Side-chain edits in a minibinder against a Runella ACT domain-containing protein

Target, an ACT domain-containing protein from Runella (possibly one domain of it): MQTHSHTRLSASITHLEILGFDRVGFVEEVTRFIADYGHIISAKFEADGVRSQGSLSIKLDNNERLDSLLVRLKAITGLVRVKQIV

Starting minibinder, 70 residues: NELERARERFAREQLRLFLRILNAARRNGEEPQEVKITARVPGVIVHIVVKAGGGRISAEFRWEEVEVEQ

The site comprised a target strand from I40 to A47, a helix bearing V27, E28 and T31, and the loops around D22 and D48. In the starting design, I57, A59, F61 and W63 of the binder's third strand formed backbone hydrogen bonds with target A47, F45, A43 and I41, respectively. The binder's first helix laid L15 and L19 against the target helix. All structures and binding effects described here were computed, and none was measured. Each candidate was compared with the parent sequence, meaning the best design up to that point, and all edits were to the binder.

The first candidate carried R56K, at a third-strand arginine that rested against target D48. Predicted affinity was essentially unchanged. The lysine lay against the same aspartate, suggesting that either long, positively charged side chain suited this acidic loop.

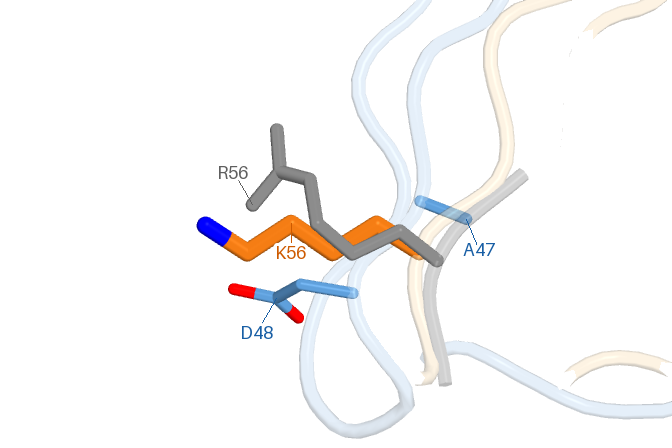
R56K near target A47 and D48, with the old side chain in gray, the new one in orange and target residues in blue. Each close-up shows one of several predicted models, with close polar atoms joined by dashes; a bond that most other predictions lack is treated as absent in the text.

The second candidate combined S58Y and E60I in the same strand. The serine had only grazed target K44, F45 and E46, while the glutamate leaned on K44. The pair ranked about level with the parent sequence. The tyrosine lay across target K44 and E46, and the isoleucine kept the K44 contact, so the fuller coverage brought no evident net benefit.

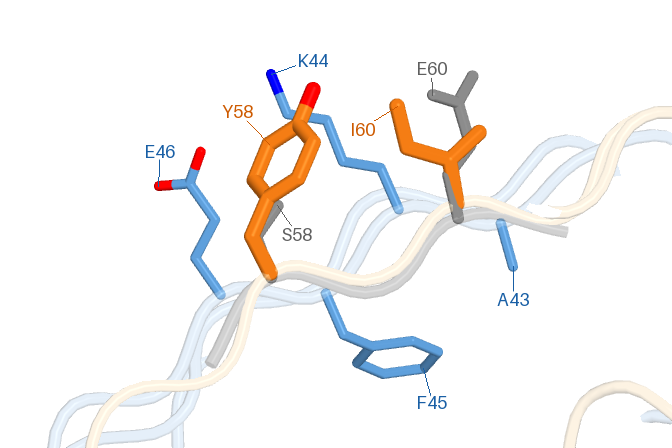
S58Y and E60I beside target A43, K44, F45 and E46.

In the third candidate, A59I replaced the alanine whose backbone paired with target F45, and E67T altered a loop residue with no lasting target contact. Predicted affinity fell sharply, and the binder could not be placed reliably on the target. A branched side chain may have crowded the paired strands, although the two edits were not separated.

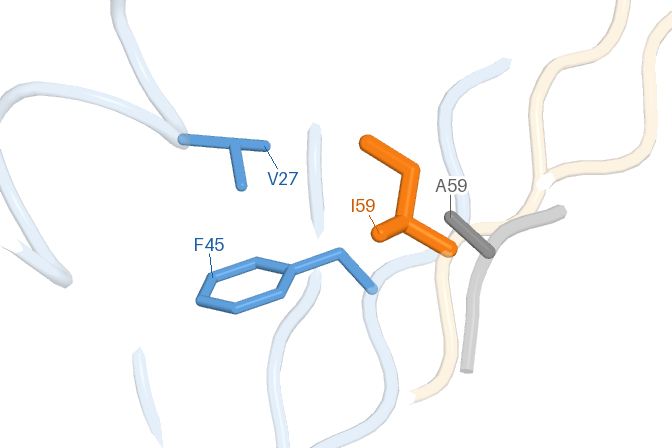
A59I with target V27 and F45.

The fourth candidate joined E4K, at a first-helix residue that did not steadily engage the target, with A59L opposite target F45. It ranked far worse and gave no well-defined complex. Leucine branches farther from the backbone than isoleucine, so bulk seemed a likelier shared problem than branch position, though a contribution from E4K could not be excluded.

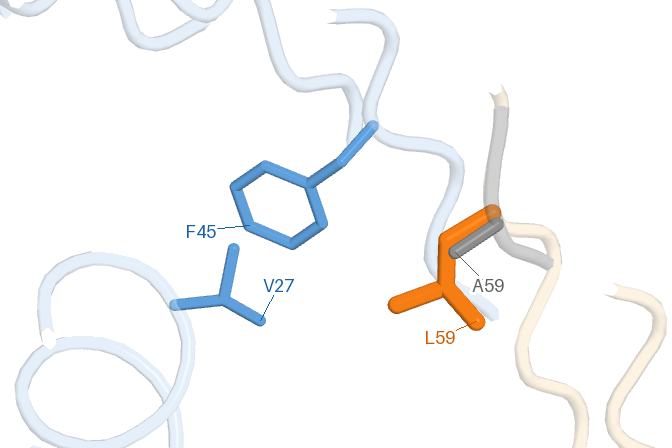
A59L with target V27 and F45.

The fifth candidate had two edits in the first helix, F18W and R26Q. The phenylalanine had no persistent target contact, whereas the arginine formed a salt bridge with target D22 and touched V24. Together the edits were predicted to destabilize the complex severely. No dependable binding geometry emerged, so the contacts could not show whether the larger ring, the glutamine or both were responsible.

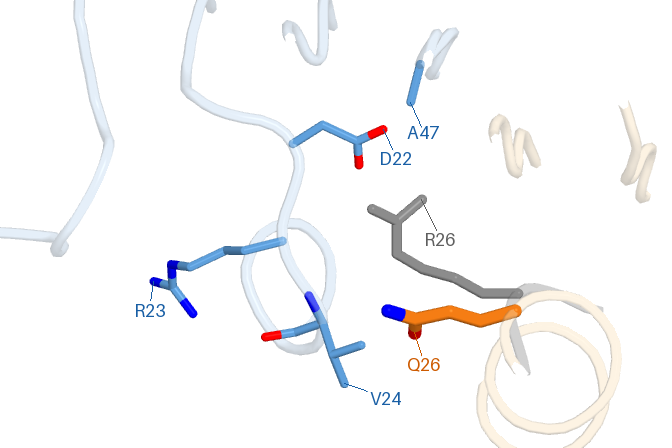
R26Q, laid onto the parent's pose, near target D22, R23, V24 and A47.

The sixth candidate, I57V, shortened the strand residue that paired with target A47. It performed much like the parent sequence in silico. Valine retained the backbone hydrogen bond, and since both residues are beta-branched and favor strands, the missing carbon probably mattered little.

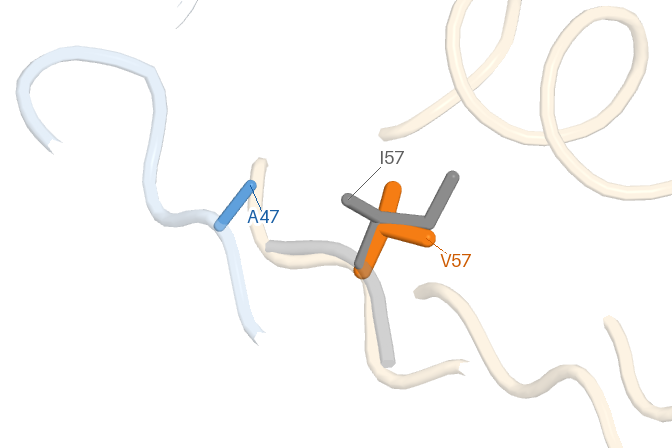
I57V opposite target A47.

With A59Y, the seventh candidate placed an aromatic ring at the position whose backbone bonded to target F45. This edit was expected to reduce affinity greatly, and it left the binder's placement uncertain. Because it stood alone, it showed that a change at position 59 was sufficient for a large predicted loss. The likely reason was a space that admitted a methyl group but not a ring.

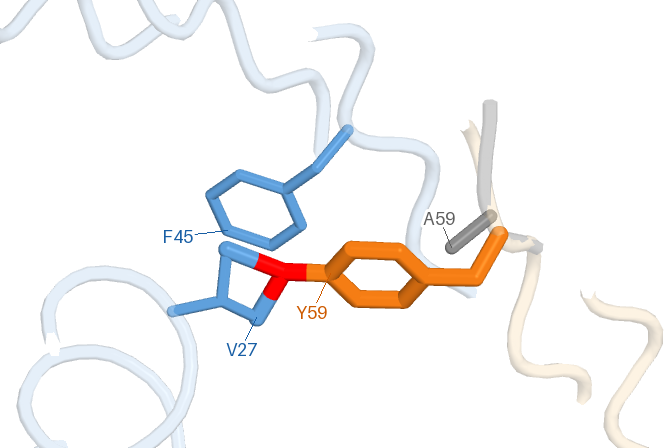
A59Y with target V27 and F45.

The eighth candidate introduced L22K in the first helix, where leucine made only glancing contact with target V27. It underperformed badly in silico, with no reliable bound arrangement. Light as its contact was, the leucine may have helped form a nonpolar surface against the target or supported the binder's own fold, and a charged lysine would suit neither role.

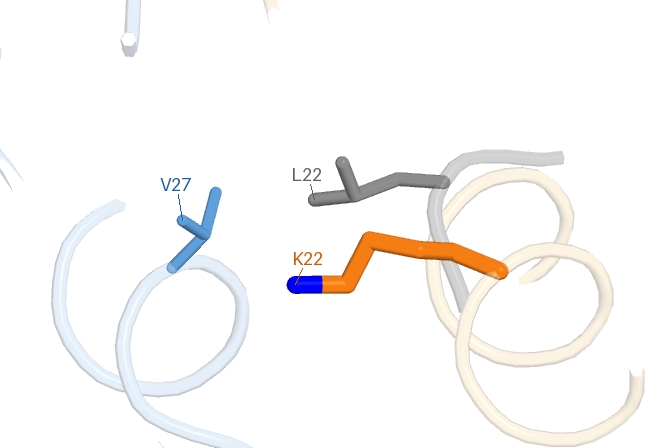
L22K next to target V27.

In the ninth candidate, E65D shortened a third-strand glutamate that had no regular partner on the target. The ranking hardly moved. Aspartate likewise stayed out of steady contact, as might be expected of a charge-preserving edit outside the interface. Neither this edit nor any before it was carried forward.

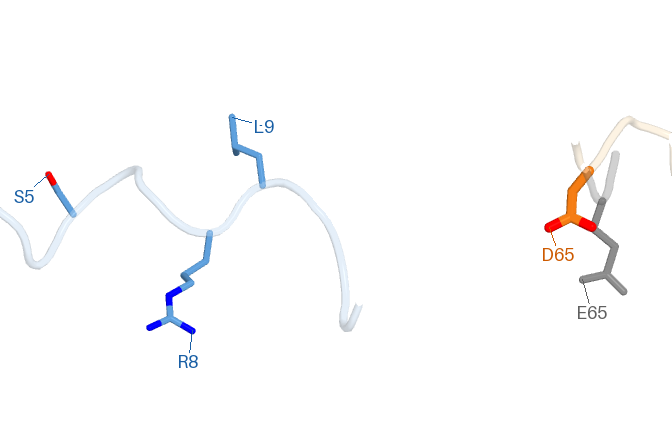
E65D with target S5, R8 and L9.

The tenth candidate paired R26E with W63L. The helix arginine had bridged to target D22 and touched V24, while the strand tryptophan met target I41 through both backbone and side chain. Predicted affinity rose markedly, and this candidate became the parent sequence. The glutamate formed a hydrogen bond to the backbone of target G25, and the leucine preserved both kinds of contact with I41.

A carboxylate is a good acceptor for an exposed backbone amide, which may have outweighed the loss of the salt bridge. The smaller leucine may also have fitted more easily against target I41. Neither edit was tried alone, so the gain could be assigned only to the pair.

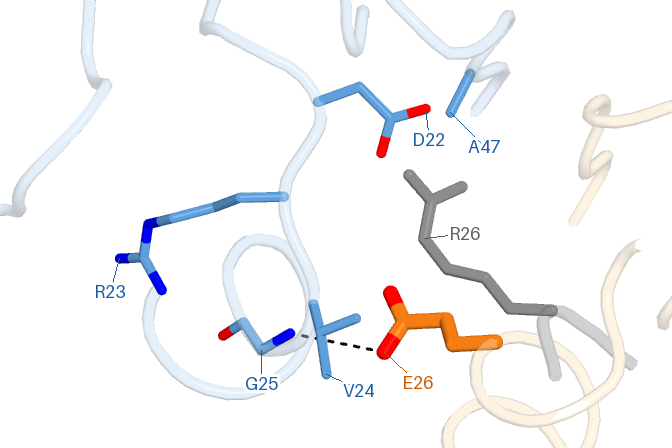
R26E near target D22, R23, V24, G25 and A47.

The eleventh candidate added A59K to the new parent sequence, changing the backbone partner of target F45. It ranked far worse, and no trustworthy model of the complex resulted. Lysine is flexible but much longer than alanine, so crowding again offered a plausible explanation, perhaps compounded by burial of its charge.

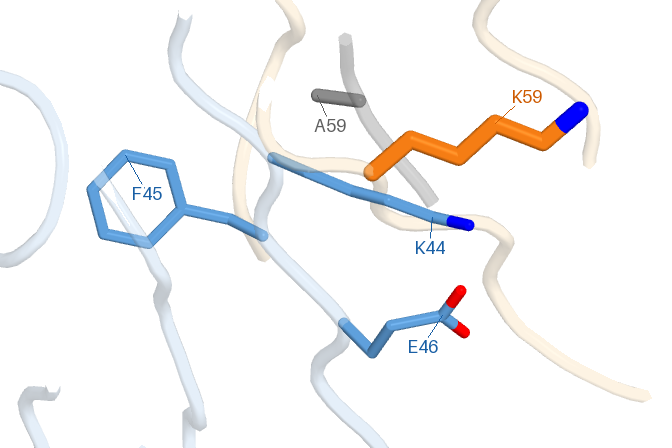
A59K, laid onto the parent's pose, beside target K44, F45 and E46.

The twelfth candidate combined I57V, opposite target A47, with E60Y, at the glutamate lying against target K44. The edits were expected to leave affinity about where it was, and they were not kept. Valine maintained the backbone bond and tyrosine took over the K44 contact. Position 60 thus appeared permissive, possibly because the long stem of the target lysine could rest against acidic, aliphatic or aromatic neighbors.

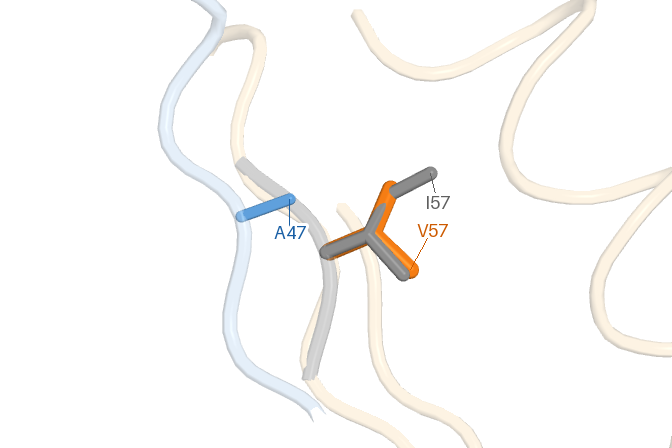
I57V beside target A47.

The thirteenth candidate altered adjacent strand residues through F61R and R62L. The phenylalanine had nestled against target I40 while its backbone bonded to A43, and the arginine had contacted target S42. A steep fall in predicted affinity followed, with no settled position for the binder. Placing a charge beside the nonpolar I40 was a plausible cause, but the effect of R62L remained unresolved.

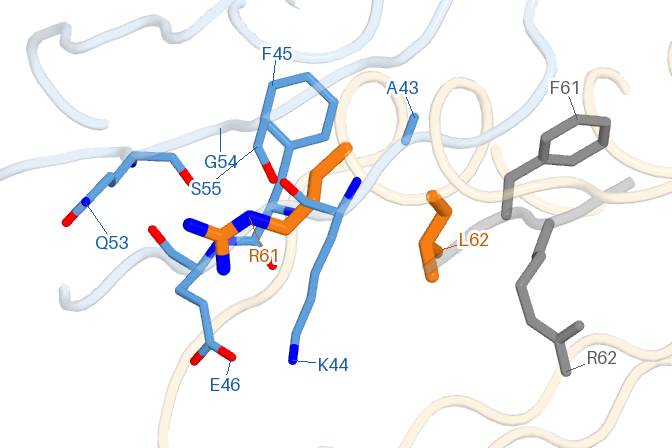
F61R and R62L, laid onto the parent's pose, with target A43 to E46 and Q53 to S55.

The fourteenth candidate carried only F61W, at the same phenylalanine next to target I40 and A43. It underperformed the parent sequence by a wide margin in silico. Tryptophan nevertheless kept the backbone bond and the I40 contact, and it also reached target I41. These contacts did not explain the loss, although the larger ring may have strained the surrounding packing.

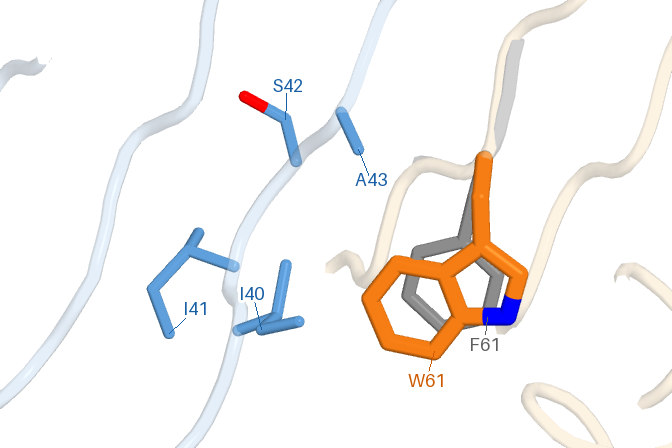
F61W with target I40, I41, S42 and A43.

In the fifteenth candidate, S58R replaced a serine that now formed a hydrogen bond with target E46, and A59L replaced the alanine paired with target F45. The combination was predicted to destabilize the complex strongly, leaving the binding mode undefined. S58R was not isolated, but the result matched that of every other candidate that enlarged position 59, again suggesting a lack of room.

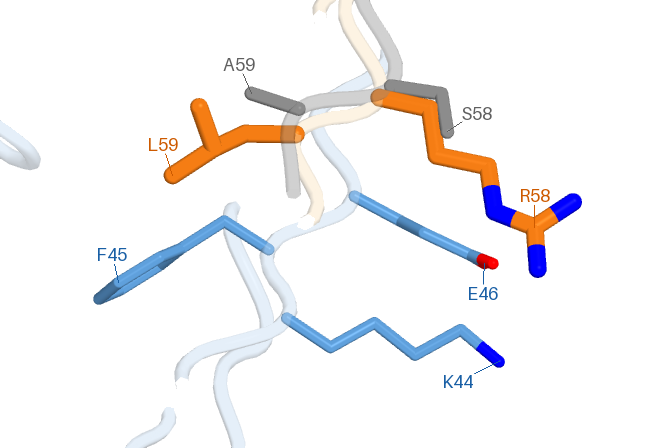
S58R and A59L beside target K44, F45 and E46.

The sixteenth candidate introduced G29R in the loop after the first helix, where glycine had made no sustained target contact. The edit was expected to enhance affinity and was carried forward. The arginine formed a salt bridge with target D22, the former partner of binder R26. This charge pairing probably accounted for the gain, and it may also have eased repulsion between target D22 and nearby binder E26.

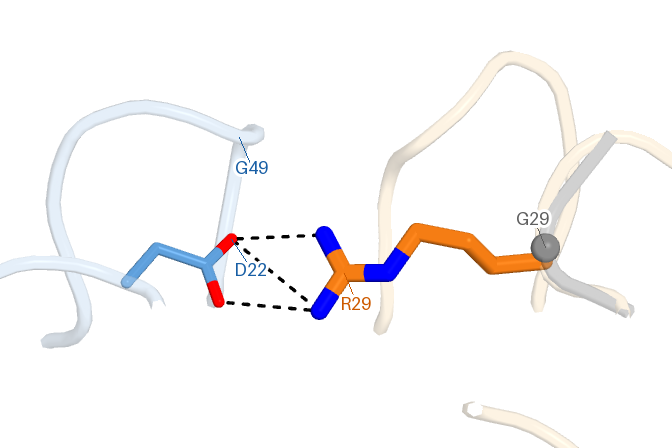
G29R with target D22 and G49.

The best design overall carried R26E, G29R and W63L. It ranked far better than the starting design, and its interface was predicted with confidence.

Its sequence was: NELERARERFAREQLRLFLRILNAAERNREEPQEVKITARVPGVIVHIVVKAGGGRISAEFRLEEVEVEQ

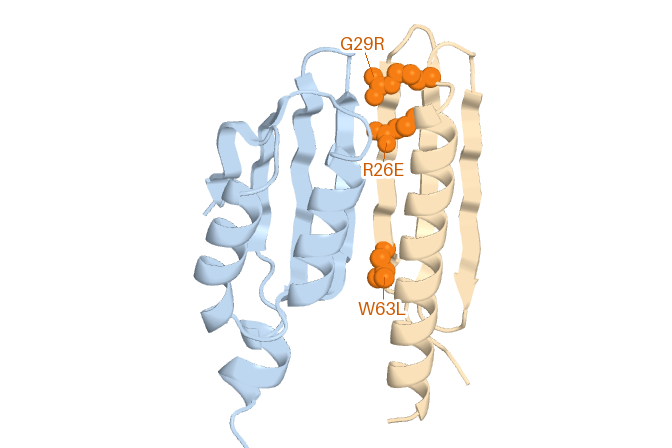
The whole final complex, with the target in pale blue, the binder in pale orange and side chains that differ from the start as orange spheres.

Taken together, the predictions favored a binder that paired a strand with target I41 to A47 through positions 57, 59, 61 and 63. Alanine was preferred at 59, where every candidate with isoleucine, leucine, tyrosine or lysine ranked far worse. Phenylalanine was preferred at 61, against target I40, where even tryptophan was costly. Position 63 held leucine in the best design, and 57 accepted isoleucine or valine. The intervening positions were more forgiving, tolerating lysine at 56, tyrosine at 58, and isoleucine or tyrosine at 60 in the combinations tried.

Along the target helix, the favored design presented nonpolar binder residues L15, L19 and L22, with binder N23 hydrogen-bonded to target E28; of these, only L22 was varied. At the neighboring loop, the predictions favored arginine at 29 to pair with target D22 and, in company with leucine at 63, glutamate at 26 to meet the backbone of target G25. The edits they most clearly advised against were added bulk at 59, a larger ring at 61 and a lysine in place of leucine at 22.